Target, 8-oxo-dGTP diphosphatase from Corynebacterium: MYDVCVAYLLAQSGDVECVLLGEKRRGLGSGKVVAPGGKLEPGESPRDAVVREVREETGIDLADVALEQVAVIEYRFPTKAEWNQRSFVFRAQGIDAEPSDTTELAARWCPTDDVPYGRMWSDAQSWVPAVLSGETGIHRAITFGPDLSTVSDNTIVSEGDGGNAE

Starting design, an 89-residue minibinder: MSEEEIERKAEEKAKELAKEYGASQYKLKQVIRKLLKRALKQKNLEGGLKSLKVRIEWQVWIKLNLRDDSDEIAEKILKFIIKVYKEAQ

The predicted pose of the binder on its target:
Amino acid sequence: MYDVCVAYLLAQSGDVECVLLGEKRRGLGSGKVVAPGGKLEPGESPRDAVVREVREETGIDLADVALEQVAVIEYRFPTKAEWNQRSFVFRAQGIDAEPSDTTELAARWCPTDDVPYGRMWSDAQSWVPAVLSGETGIHRAITFGPDLSTVSDNTIVSEGDGGNAE
Amino acid sequence: MSEEEIERKAEEKAKELAKEYGASQYKLKQVIRKLLKRALKQKNLEGGLKSLKVRIEWQVWIKLNLRDDSDEIAEKILKFIIKVYKEAQ
Repeated sequence: MYDVCVAYLLAQSGDVECVLLGEKRRGLGSGKVVAPGGKLEPGESPRDAVVREVREETGIDLADVALEQVAVIEYRFPTKAEWNQRSFVFRAQGIDAEPSDTTELAARWCPTDDVPYGRMWSDAQSWVPAVLSGETGIHRAITFGPDLSTVSDNTIVSEGDGGNAE
Repeated sequence: MSEEEIERKAEEKAKELAKEYGASQYKLKQVIRKLLKRALKQKNLEGGLKSLKVRIEWQVWIKLNLRDDSDEIAEKILKFIIKVYKEAQ
């Protein structure tokens, strides 16, 4: 199992709030609409990884931006366990920059009420709206079926409920 | 403006742009119809022009499969929507 990061970057365009999304051009999930992110390097914190990945994929510099870790998503692929991963999800507001296209991602500002969930990973609609609305402390365990596309289980992970019913 | 008139105006513009850019008339019609309906609900379009522009750019880009000329197409759609809006006032 490996660790990944992802950033939901928010900007205001007139009276509409937008999130930065793009078409993933290479690797796992190529052709899907995703937020920028990627694998953590050995010894790298999730925050440092998301700053590096956003800069590499979009050209946007988050070094001095207030980033909040708002979710952890644990992904399991029982029929392809090498894809098992833990995603550290960040949110940032007030972004005032335009993305550049890269070989990894073609990103654009997307109105938050027009997110194309049908072009994203099938689990996204179950938790991304909560991230966009400002929720924190989101922890889910999501299992994909043998087609590697259909969610077979989606569970809220509650640390307070884990071993104690009292 | 009636649903039928919106449909007709969207089809006519979609046909024009599809011919000019070699783009899907069906997808262009879907985008223009949706955006026309949204714009015509506004009491004052000028206060929402930035919002309308980003919505058009996103819809054109995503619906036309990330085409290089999508910003140019979006600009023409924006001008058309403003024109229709003003005529309906």

All structures and binding effects here came from computation, not from measurement.

## S51L

The S51L variant was built from the starting design and was predicted to be a far weaker binder. In the binder's helix 3, S51 had hydrogen-bonded to target D15 and to the backbone of S13 and D15, while resting against V16. Leucine has no hydroxyl and needs more room, which probably suited this site poorly, but the variant could not be placed reliably on the target, so its contacts were unknown. The mutation was dropped.

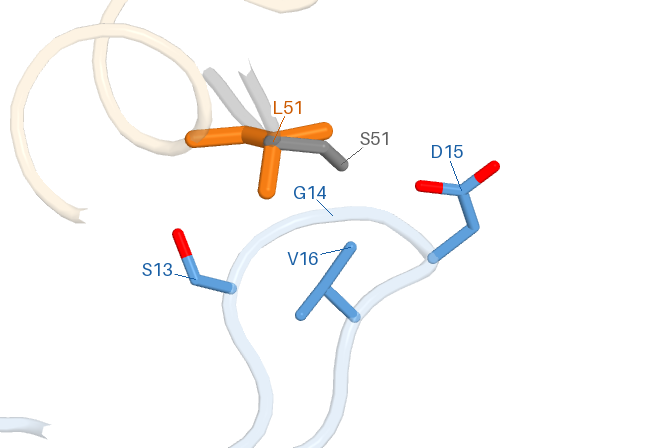
S51L beside target S13, G14, D15 and V16, with the old side chain in gray, the new one in orange and target residues in blue. Here and below, any dashes link polar atoms that lie close in one sampled model; the text goes by what most predictions agree on, which may be fewer bonds.

## V54A

In the model, V54A appeared to leave the binder worse at binding the target. V54, a turn further along helix 3, had packed against target S13, C18 and W109, whereas alanine only grazed S13. The shorter side chain likely left a largely nonpolar patch uncovered, and valine was retained.

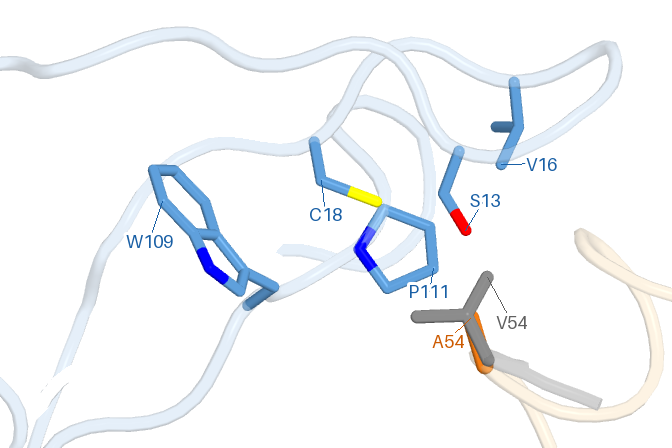
V54A with target S13, V16, C18, W109 and P111.

## S51V

The S51V variant was expected to bind much more weakly than the best design so far. Valine still touched target V16 but made none of serine's hydrogen bonds. Elsewhere, binder V54 traded target S13 and C18 for P111, and binder N65 lost its hydrogen bond to target R119. Replacing the small polar side chain with a branched nonpolar one may thus have shifted how the whole helix sat. S51 stayed.

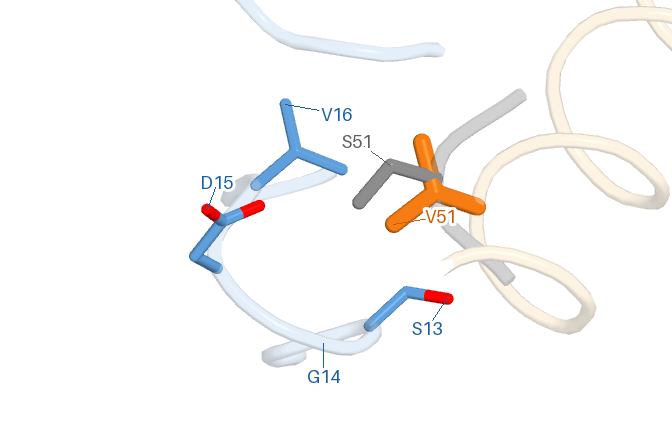
S51V next to target S13, G14, D15 and V16.

## K50R/V54I

For K50R/V54I, the computed verdict was a loss. Binder K50, in helix 3, had only brushed target S13 and G14, and arginine formed a hydrogen bond to S13. Isoleucine at binder position 54 met target P111 but gave up valine's packing with S13, C18 and W109. That lost packing may have outweighed the new bond, although neither mutation was tried alone. Neither was kept.

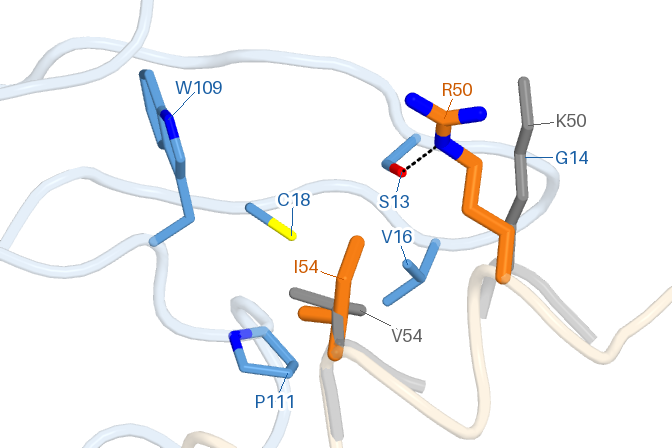
K50R/V54I among target S13, G14, V16, C18, W109 and P111.

## K50T/S51V

Predicted binding by the K50T/S51V variant trailed far behind that of the best design so far. Binder T50 settled against target S13, but V51 again kept only the contact with target V16. As with S51V alone, binder V54 moved from target S13 and C18 to P111, and the bond between binder N65 and target R119 disappeared. Threonine evidently did not make up for losing the serine, and the pair was discarded.

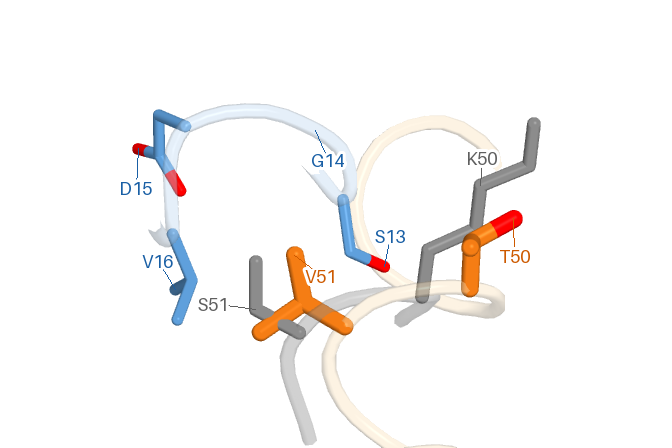
K50T/S51V alongside target S13, G14, D15 and V16.

## W58N/I62L

With W58N/I62L swapped into helix 3, the binder ended up with far weaker predicted binding. Binder W58 had lain across target R108, C110, P111, D114 and P116 and hydrogen-bonded to the D114 backbone. Asparagine kept that bond and also bonded to the D114 side chain, but its packing shrank to C110 and P111. Binder I62 had packed against target R119 and bonded to it through its own backbone, whereas leucine touched P116 instead.

Binder R67 gained a salt bridge to target E23, while binder V54 and N65 changed as they had with S51V. The added polar contacts probably could not replace a broad aromatic surface, though the share due to each mutation was unresolved. Both were dropped.

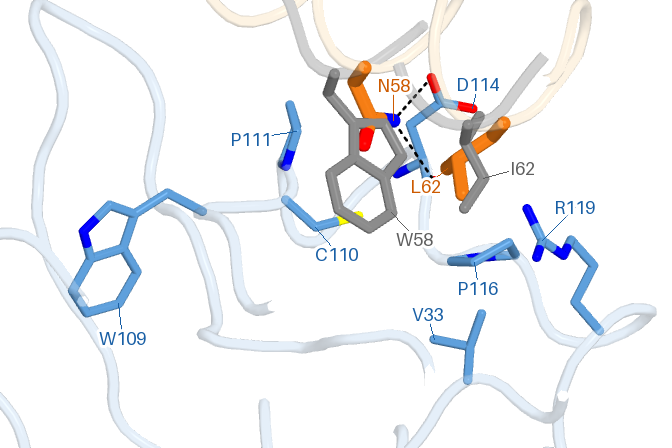
W58N/I62L with target V33, C110, P111, D114, P116 and R119.

## K50Q/W58L

The K50Q/W58L variant, made from the best design so far, was modelled as much the weaker binder. No dependable bound arrangement emerged, so the new contacts could not be read. Binder K50 had hardly engaged the target while W58 had engaged it extensively, making loss of the indole ring the likelier cause, though this was not isolated. The variant was set aside.

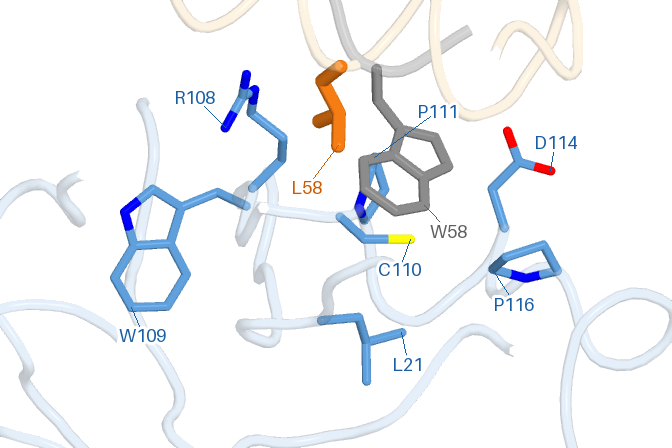
W58L amid target L21, R108, C110, P111, D114 and P116.

## K34N/W61Y

In the model, K34N/W61Y seemed to leave the binder no better or worse at binding. K34, in the binder's helix 2, had formed a salt bridge with target D114, and asparagine made no lasting contact. W61, in helix 3, had leaned on target G22 and R108; tyrosine kept R108 and hydrogen-bonded to the E23 backbone. Binder W58 also picked up target L21. The mutations may each have been harmless or may have offset each other, and neither was carried forward.

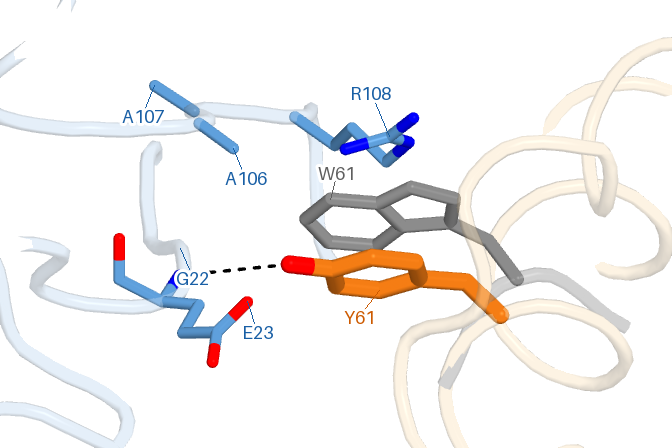
W61Y near target G22, E23, A106, A107 and R108.

## K34R

The K34R variant was expected to bind on par with the best design so far. Arginine preserved the positive charge, yet it lost the salt bridge to target D114 and found no other stable partner. This suggested that the bridge from helix 2 contributed little, as is common for ion pairs made by long, flexible side chains. K34 remained.

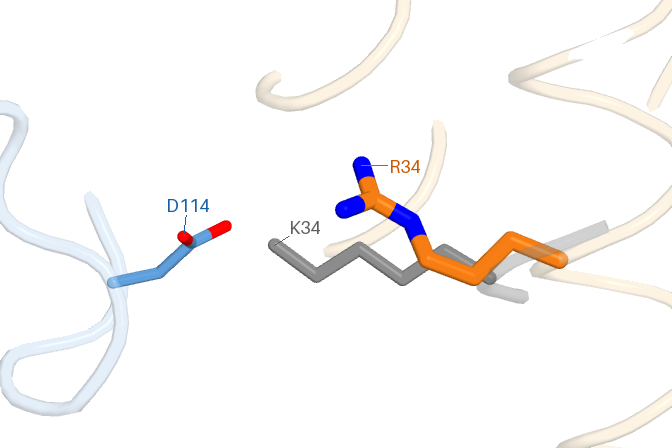
K34R and target D114.

## V54D

V54D came out as a large predicted loss. The variant had no trustworthy position on the target, so any explanation rested on valine's earlier contacts with target S13, C18 and W109. Burying a carboxylate there would mean stripping away its water without an obvious opposite charge to compensate. The mutation was rejected.

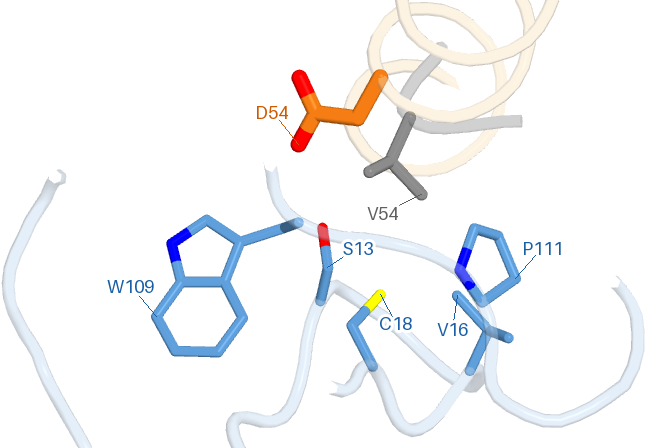
V54D, laid onto the earlier design's pose, with target S13, V16, C18, W109 and P111.

## I62T

Computed binding by the I62T variant fell short of that of the best design so far, which was still the starting design. Threonine made only glancing contact with target R119, losing both isoleucine's packing and the backbone hydrogen bond. Binder N65, in the loop after helix 3, also let go of R119. The larger nonpolar side chain may have helped hold that arginine in place, and I62 was kept.

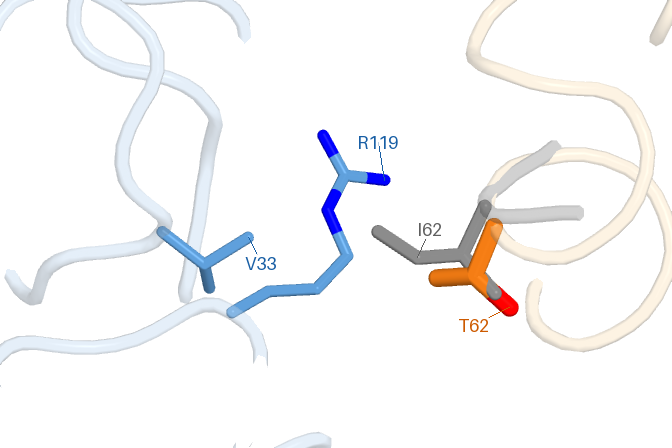
I62T beside target V33 and R119.

## Q59R/L66F

Swapping in Q59R/L66F produced a stronger predicted binder. In helix 3, the hydrogen bond from binder Q59 to target D114 became a salt bridge with arginine. In the following loop, binder L66 had touched target E23, and phenylalanine reached V33 as well. Charge pairing with the acidic target loop and wider nonpolar coverage were both plausible contributors, but their effects were not separated. This variant became the best design so far.

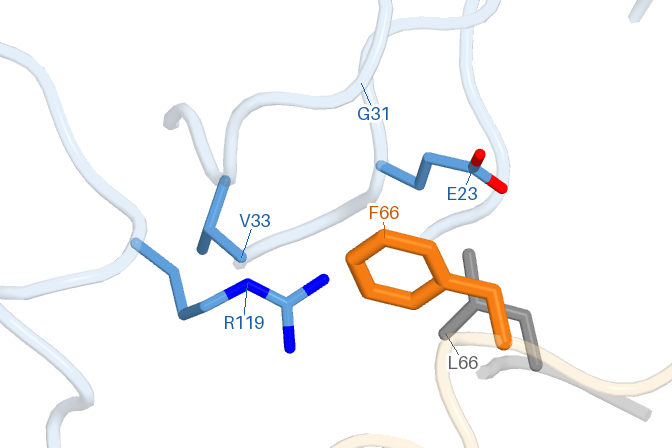
L66F with target E23, G31, V33 and R119.

## W61F

The W61F variant was built on the Q59R/L66F design and was predicted to bind neither more strongly nor more weakly. In that background, binder W61 contacted target G22, E23, A106 and R108, and phenylalanine retained A106 and R108. Together with the earlier tyrosine variant, this suggested that a smaller aromatic ring against R108 was sufficient. W61 stayed.

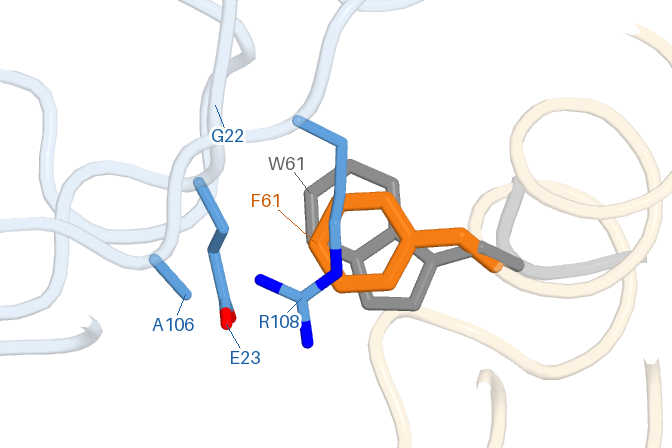
W61F next to target G22, E23, A106 and R108.

## V54L

In the model, V54L appeared to make the binder better at binding the target. Leucine kept valine's contact with target C18 and exchanged S13 and W109 for P111. Binder S51 lost its hydrogen bonds to the target backbone at S13 and D15 but still bonded to the D15 side chain.

Leucine's longer reach may have filled the space between C18 and P111 more snugly; isoleucine, tried with K50R, had reached P111 but lost C18. The contacts alone did not fully explain the gain. V54L was carried forward, making V54L/Q59R/L66F the best design so far.

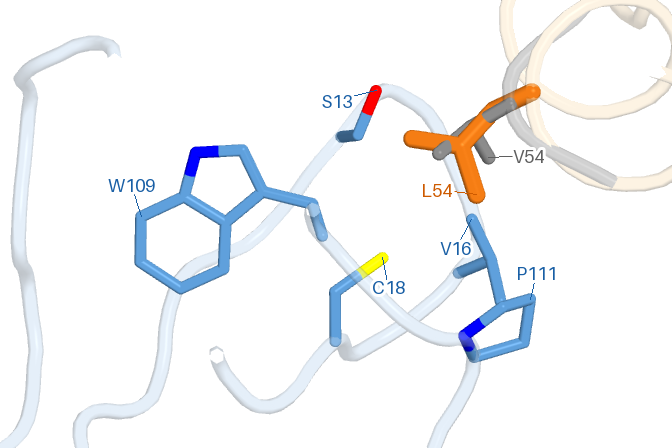
V54L among target S13, V16, C18, W109 and P111.

## I62T on V54L/Q59R/L66F

In this background, the I62T variant was expected to show far weaker binding than the best design so far. Threonine kept the backbone hydrogen bond to target R119 but lost the packing that binder I62 now made with target P116. Binder W58 and R59 also stopped packing against target D114.

New contacts did not compensate: a salt bridge from binder R38 to target D113, and packing of binder L54 and W58 with target W109 and L21, respectively. Both I62T variants had lost side-chain packing at this position, which pointed to a need for nonpolar bulk. The mutation was again dropped.

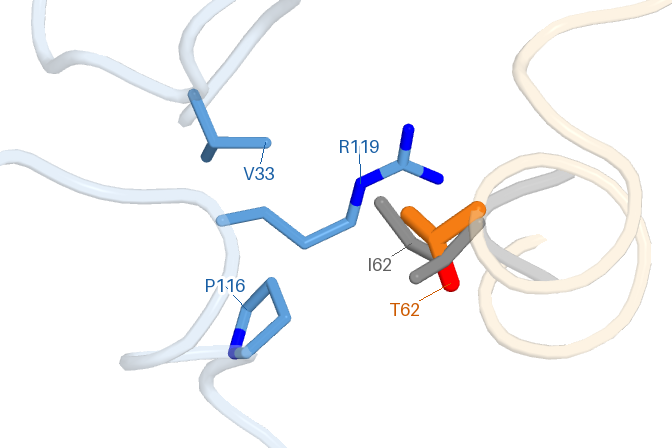
I62T with target V33, P116 and R119.

## I62V/F66N

The computed verdict on I62V/F66N was a large loss. Binder V62, though smaller, preserved the contact with target P116 and the backbone bond to R119. Binder F66 had covered target E23, V33 and R119, whereas asparagine packed only against E23 and hydrogen-bonded to R119. Binder N65 lost its own bond to R119, and binder D71 gained a salt bridge to target R108. Losing the aromatic cover over V33 was a plausible cause, but the smaller residue at 62 may also have mattered. Neither mutation was kept.

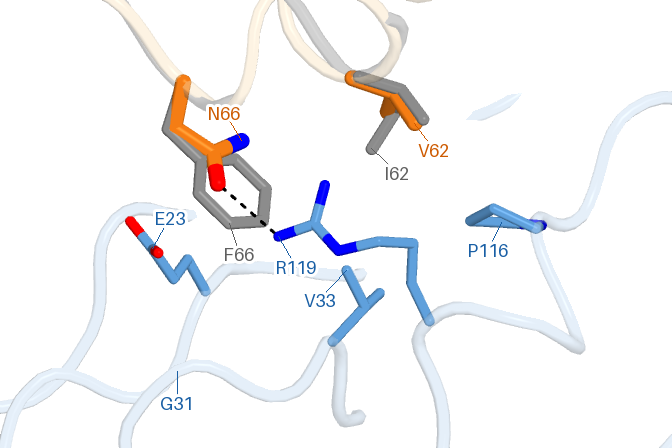
I62V/F66N near target E23, G31, V33, P116 and R119.

## Final design and what the target favored

The best design overall was V54L/Q59R/L66F: MSEEEIERKAEEKAKELAKEYGASQYKLKQVIRKLLKRALKQKNLEGGLKSLKLRIEWRVWIKLNFRDDSDEIAEKILKFIIKVYKEAQ

It was predicted to bind far better than the starting design, and its interface was modelled with confidence.

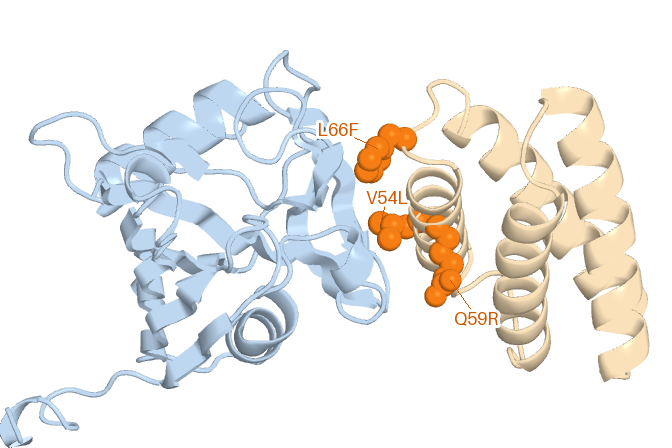
The whole final complex, with the target in pale blue, the binder in pale orange and the side chains of V54L/Q59R/L66F as orange spheres.

The binder's helix 3 and the loop after it carried the interface. At binder position 51, the predictions favored a small polar serine bonded to target D15, and at 54 a leucine against target C18 and P111. They favored keeping tryptophan at 58, spread over the target from R108 to P116, and isoleucine at 62, beside target P116 and R119. Arginine at 59, paired with target D114, and phenylalanine at 66, over target E23, V33 and R119, were favored as a pair. Binder R55 formed a salt bridge with target D113 and binder N65 hydrogen-bonded to target R119, but neither was varied. Binder position 61 tolerated other aromatic rings, and the salt bridge from 34 appeared dispensable.

The predictions disfavored nonpolar replacements for binder S51, alanine or aspartate at 54, and threonine at 62. Variants that removed the aromatic ring at 58 or 66 also fared much worse, though each carried a second mutation. Where a variant gave up nonpolar packing at 58, 62 or 66, extra hydrogen bonds or salt bridges did not restore its predicted binding.